User: The target is a bacterial heme-binding protein: MTAAEAEARKNNWAVAIAIVDAGANLILFEKIDDTQLGSVNIAIGKAKTALNFKRPTKALEDLVAGGRQVFLALEGITPLQGGLPVVVDGKVIGAVGVSGVMSSQDEQVAQAAVNALQG

The starting design is a 94-residue minibinder: SRRPVTRLLVLPPDRTPAEKKAMVPDQLRDFFGEAGEAIAAEVEKAPATFTPEEVLRALKKAGVDVEIFPRPGAVELLIRDRPKGDKMIIRFDQ

The predicted pose of the binder on its target:
Amino acid sequence: MTAAEAEARKNNWAVAIAIVDAGANLILFEKIDDTQLGSVNIAIGKAKTALNFKRPTKALEDLVAGGRQVFLALEGITPLQGGLPVVVDGKVIGAVGVSGVMSSQDEQVAQAAVNALQG
Amino acid sequence: SRRPVTRLLVLPPDRTPAEKKAMVPDQLRDFFGEAGEAIAAEVEKAPATFTPEEVLRALKKAGVDVEIFPRPGAVELLIRDRPKGDKMIIRFDQ
Repeated sequence: MTAAEAEARKNNWAVAIAIVDAGANLILFEKIDDTQLGSVNIAIGKAKTALNFKRPTKALEDLVAGGRQVFLALEGITPLQGGLPVVVDGKVIGAVGVSGVMSSQDEQVAQAAVNALQG
Repeated sequence: SRRPVTRLLVLPPDRTPAEKKAMVPDQLRDFFGEAGEAIAAEVEKAPATFTPEEVLRALKKAGVDVEIFPRPGAVELLIRDRPKGDKMIIRFDQ
């Protein structure tokens, strides 16, 4: 959590950060003050989606942009960049989701958390 | 102009007391930074049952500003770090 918070603060970004375990259970969540309230559930959704599909949520965003809109019909899917799986020894053990700024910036914060958890 | 944070640690009901006792002290170290070691050490002394009330007593003994709140299907401990304005919630799901 601290590495992701530090990355957001370095850039003066207000974000919500969610970490889920291998069962997609929310374990750790942090909201920096002044983060948009809509970002709370989006960050959680990105984390769960990255876990459930074992890939960056950007990959799902790209599929939708390429015409695969059927993914929008899936209940609980958040096909928006900013969710990343946590992989240790080739196994997905959890995921991180971030929301509150631009999607590429959200993913930059999520990557900082993933790097700390994988290192 | 440091923006405060609100952090939530969730302890799911399928976690054993030993698993909760492995998680909580590390998250207190992470949250409190420099002061976190003494706080975590006191919580590590809590009884092996690691109930919300036992953790509350350990946090109070360590000098932490903490309150306990019943919730539907959970018990929450609300920690306030008043100098920074930060809050931490430890939620014991039922």

Where do they meet?

Expert: The binder's first strand pairs with the target strand spanning I27 to K31. The binder's opening loop reaches target R9, N12, D33 and D34, and its first helix meets target T2 and L28. Every structure and binding effect here is a computed estimate, plausible but not measured. Each round is compared with the parent sequence, the best design so far.

User: What does binder L9->E do?

Expert: L9 rests against target L28. Predicted affinity decreases sharply, and no reliable pose emerges. Burying a charge against leucine is probably costly.

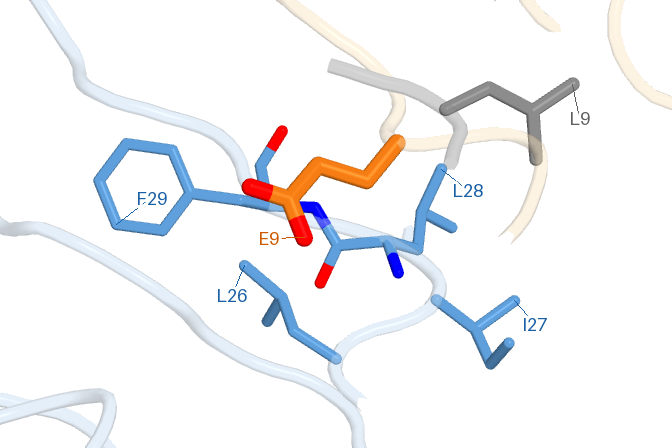
L9->E overlaid on the parent's pose near target L26 to F29, with the old side chain gray, the new one orange and target residues blue. These views use one predicted model apiece and draw its polar contacts as dashes; the description keeps to bonds found in a majority of the models.

User: And R7->K?

Expert: Binder R7 touches target M1 and forms salt bridges with target E5 and E30. The mutation underperforms in silico. Lysine only grazes the site, suggesting that bridging these glutamates takes arginine's reach and broad charged tip.

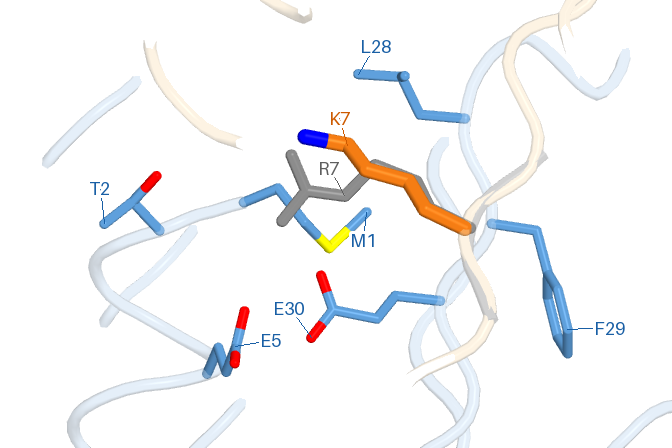
R7->K near target M1, E5 and E30.

User: What about P4->K?

Expert: Binder P4 lies against target D33, sharing a backbone hydrogen bond. Predicted affinity increases, so this becomes the parent sequence. Lysine keeps the bond but not the packing, and binder R2 loses its salt bridge to target E5. Positive charge may suit this acidic area, though the contacts don't explain the gain.

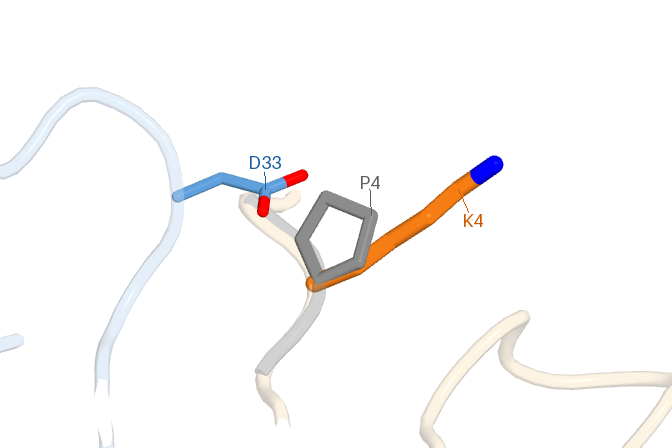
P4->K beside target D33.

User: How about K4->F + L8->G + Q27->E?

Expert: Binder K4 and L8 make backbone bonds to target D33 and F29, while Q27 touches target L28. The result is a large predicted loss, although these contacts persist. Glycine may loosen the strand, but no mutation can be singled out.

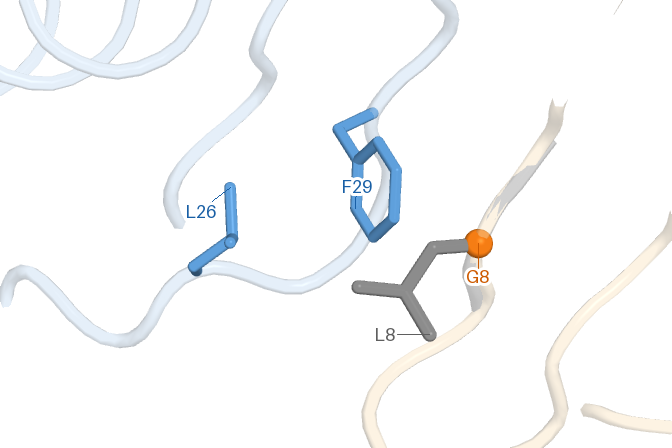
L8->G near target L26 and F29.

User: And R3->K + L8->F + R15->A?

Expert: Binder R3 hydrogen-bonds to target R9 and N12, nestles against A14, I32 and D33, and forms a salt bridge with D34. Binder L8 pairs with target F29, and R15 with target D21. Predicted affinity decreases steeply. F8 adds packing on target F29, but K3 retains only the backbone bond to R9 and contact with I32, and A15 loses its partner. Either lost arginine could be responsible.

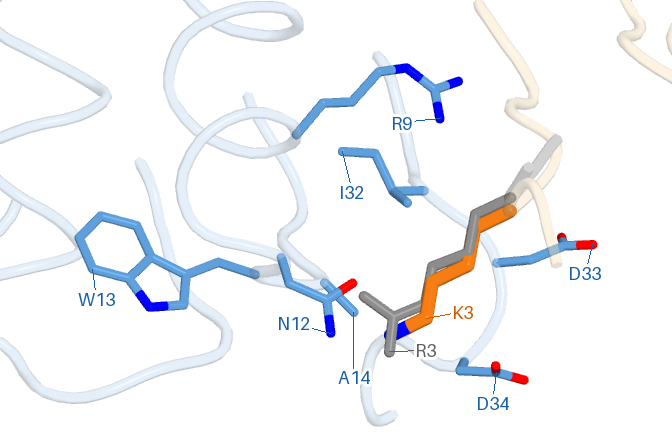
R3->K near target N12, I32 and D34.

User: What does L8->W do alone?

Expert: Binder L8 bonds to target F29 through the backbone. Predicted affinity is essentially unchanged, and the parent stays. Tryptophan leans on F29 while binder V10 loses contact with target L26, perhaps an even trade.

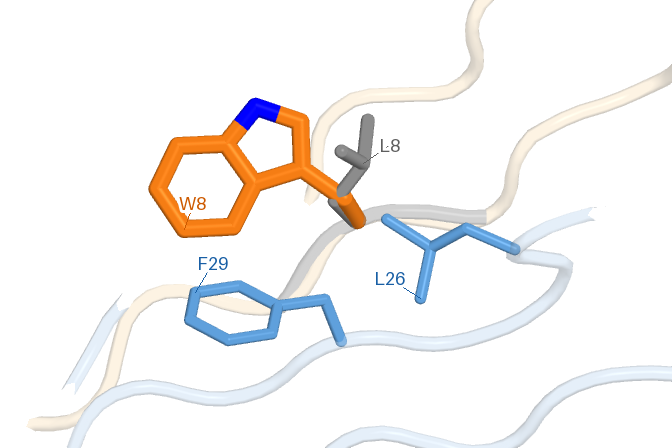
L8->W near target L26 and F29.

User: And D30->N?

Expert: Binder D30 hydrogen-bonds to target T2 through side chain and backbone. The variant performs about the same in silico and is not kept. Asparagine still bonds to T2, so the charge seems dispensable.

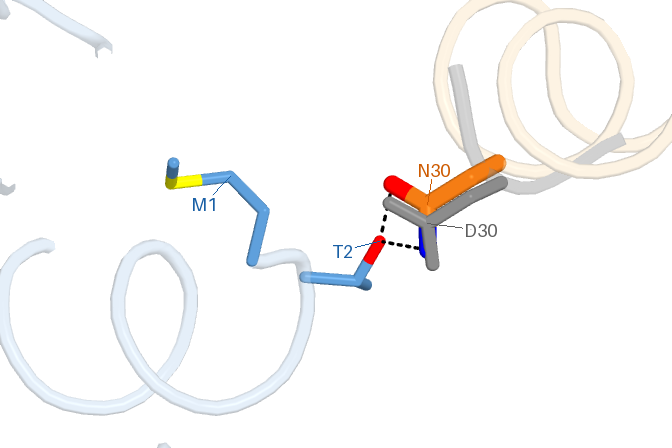
D30->N near target M1 and T2.

User: What happens with P12->W?

Expert: Binder P12 sits against target I27. The mutation brings a predicted loss. Tryptophan touches target N25 and bonds to the L26 backbone, but neither it nor binder V10 now packs against I27. Its bulk may disturb the fit.

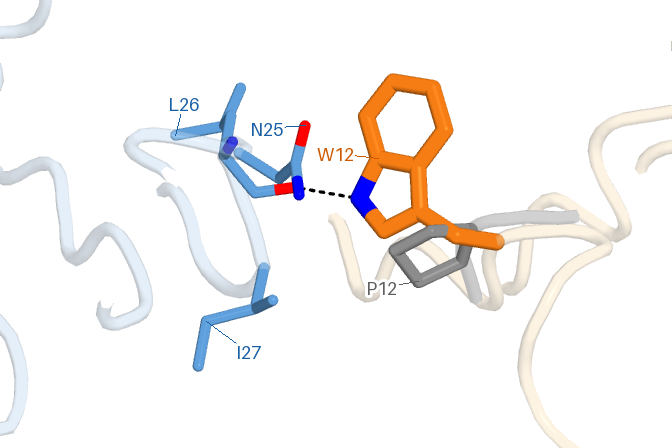
P12->W near target N25, L26 and I27.

User: How about R2->I + R3->S + K4->M?

Expert: Binder R2 lies against target R9 despite their like charges, R3 holds its network around target N12 and D34, and K4 bonds to target D33. This set underperforms badly in silico. M4 gains packing on D33, but I2 makes no lasting contact and S3 keeps only its backbone bond. Losing the R3 network is a likely contributor, though not isolated here.

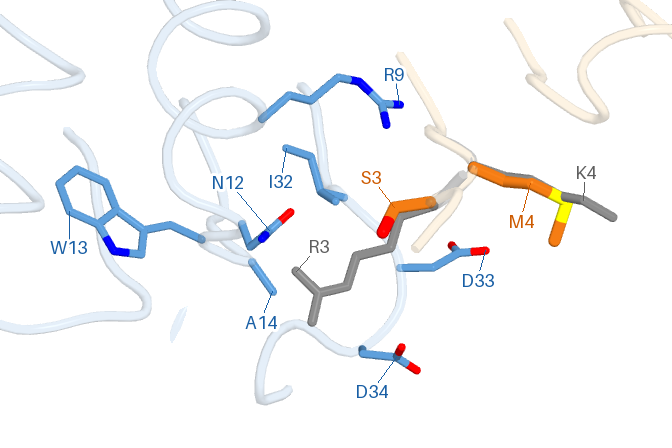
R3->S + K4->M near target N12, D33 and D34.

User: And D30->E?

Expert: Binder D30 is the hydrogen-bond partner of target T2. There is a predicted gain, making this the new parent sequence. Glutamate keeps the side-chain bond without the backbone one. Since asparagine changes little, the extra length may be what helps.

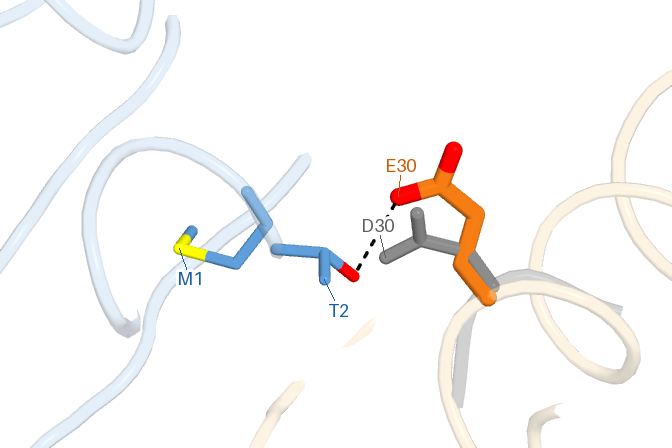
D30->E near target M1 and T2.

User: What about R7->Q?

Expert: Binder R7 bridges target E5 and E30 and touches M1. Predicted affinity decreases greatly. Glutamine still touches and hydrogen-bonds to target E30, but a neutral group apparently cannot replace the salt bridges.

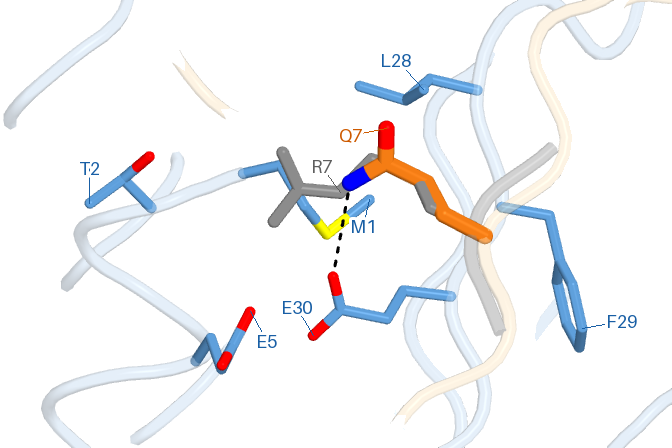
R7->Q near target M1, E5 and E30.

User: And R2->E?

Expert: Binder R2 rests on the similarly charged target R9. A large predicted loss follows. Glutamate hardly meets R9, so the packing may matter more than the repulsion, and nearby target E5 may disfavor an acid.

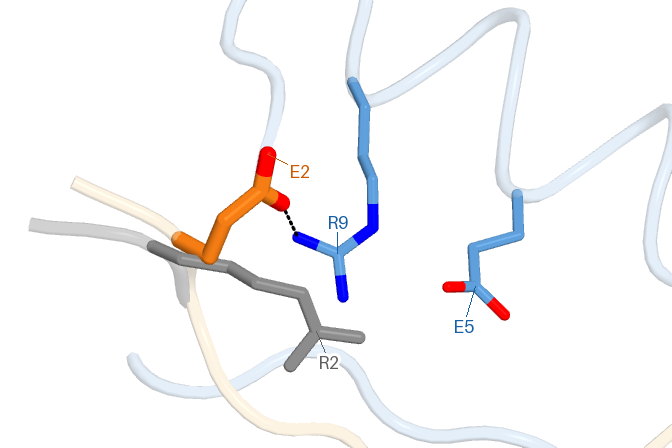
R2->E near target E5 and R9.

User: What of R2->E + V5->F + R15->K?

Expert: Binder R2 touches target R9, V5 covers target E5, E30 and I32, and R15 pairs with target D21. The combination underperforms heavily in silico. E2 does form a salt bridge with R9 here, and F5 keeps valine's partners, but K15 lets go of D21. R2->E is already costly alone, so the others' effects are unclear.

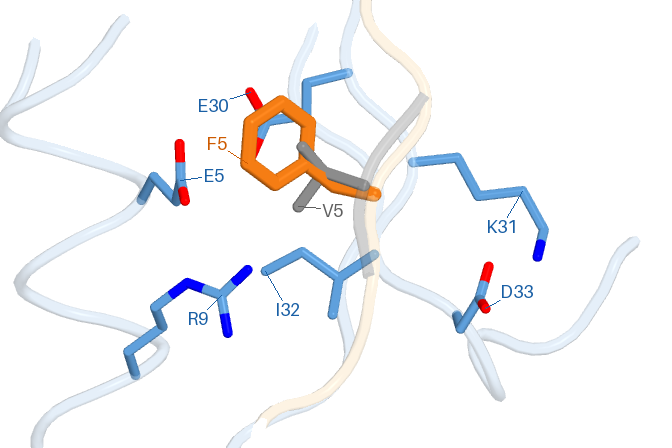
V5->F near target E5, E30 and I32.

User: And L8->V?

Expert: In the current parent, binder L8 both packs against target F29 and bonds to its backbone. Predicted affinity decreases. Valine keeps these contacts, so the cause is uncertain. Given that tryptophan is tolerated, valine may simply be too small.

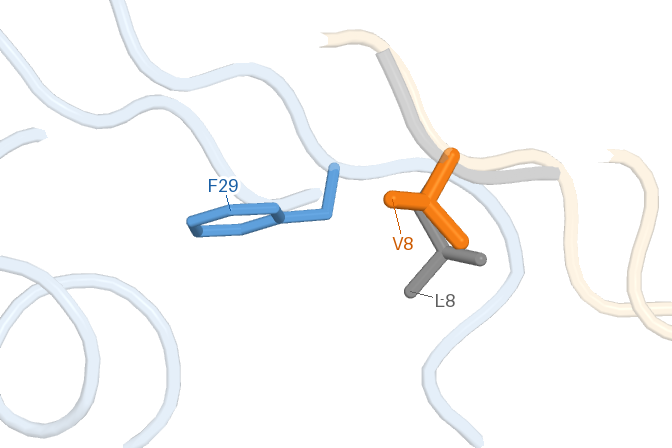
L8->V beside target F29.

User: How about R3->E?

Expert: Binder R3 reaches target N12, A14, I32, D33 and D34. The predicted loss is large. Glutamate keeps the backbone bond to target R9 and contact with I32, but gives up the rest of the network and brings negative charge close to D33, which probably repels it.

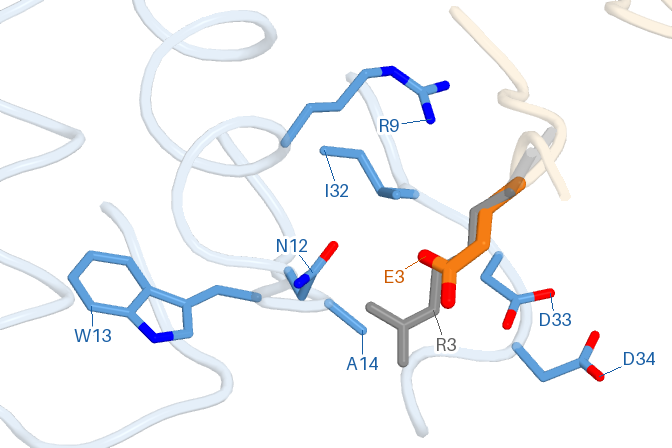
R3->E near target N12, D33 and D34.

User: And P25->K + A41->R + M88->F?

Expert: None of these binder residues, in the first helix, second helix and fourth strand respectively, touches the target consistently. The variant outperforms in silico and becomes the parent sequence. The new side chains also stay off the target, but binder M23 now meets target I27. A steadier fold or added positive charge might help, though credit cannot be divided among the mutations.

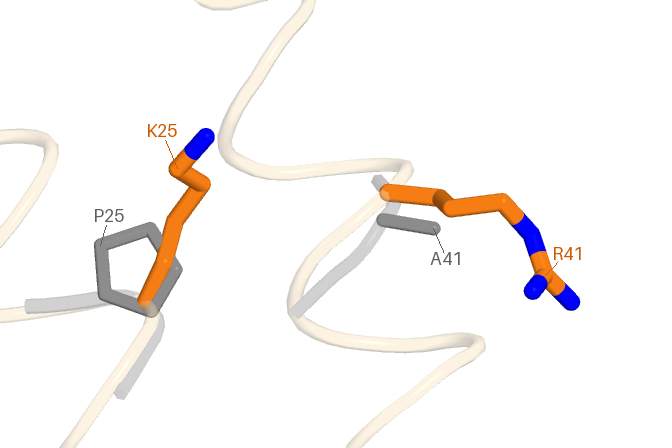
P25->K + A41->R, with no target residue close enough to draw.

User: What does R7->I do?

Expert: Binder R7 now packs against target M1 and L28 while bridging E5 and E30. Predicted affinity decreases drastically. Isoleucine merely rests on target E30, and binder L8 loses its packing on target F29. As with lysine and glutamine, the missing salt bridges are the likely cause.

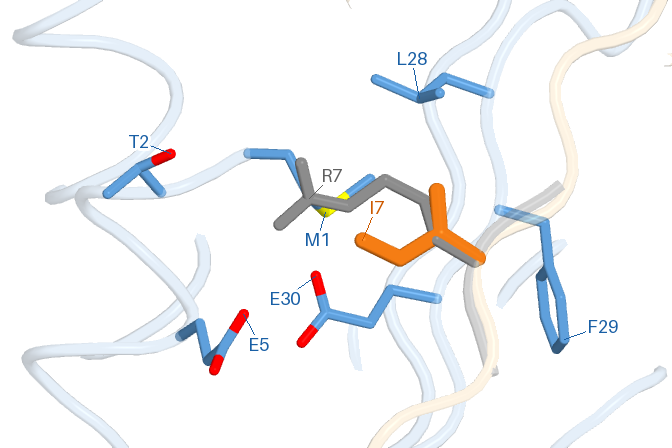
R7->I near target M1, E5, L28 and E30.

User: Which design is best overall?

Expert: The one carrying P4->K + P25->K + D30->E + A41->R + M88->F. It far outperforms the starting design in silico, with a confidently predicted interface.

Its sequence is: SRRKVTRLLVLPPDRTPAEKKAMVKDQLREFFGEAGEAIAREVEKAPATFTPEEVLRALKKAGVDVEIFPRPGAVELLIRDRPKGDKFIIRFDQ

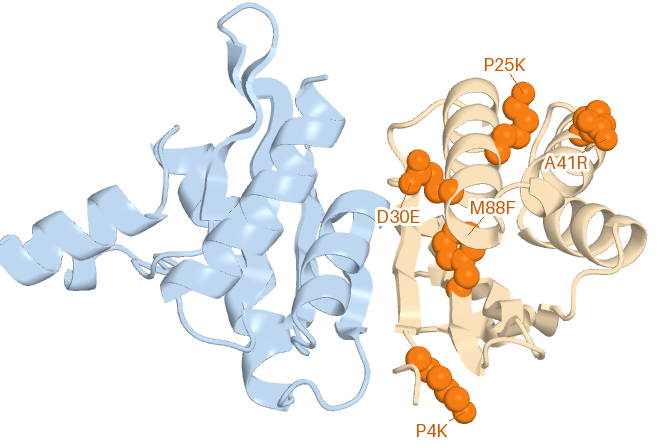
The final complex, with the target pale blue, the binder pale orange and side chains that differ from the start as orange spheres.

User: So what does this target want from a binder?

Expert: The predictions favor a strand whose backbone pairs with target I27, F29 and K31, anchored by arginines: binder R3 by target N12 and D34, and binder R7 between target E5 and E30. They also favor keeping binder R2 against target R9. Binder R15 pairing with target D21 may help, but it never changes alone.

Along the hydrophobic stretch, they favor leucine at binder position 9 against target L28, leucine or tryptophan at 8 by target F29, and compact V10 and P12 against target I27. At the edges, they prefer lysine at binder position 4 and glutamate at 30, reaching target T2.

The changes to avoid, by these predictions, are acids at binder positions 2, 3 and 9, valine at 8, tryptophan at 12, and replacing R7, even with lysine.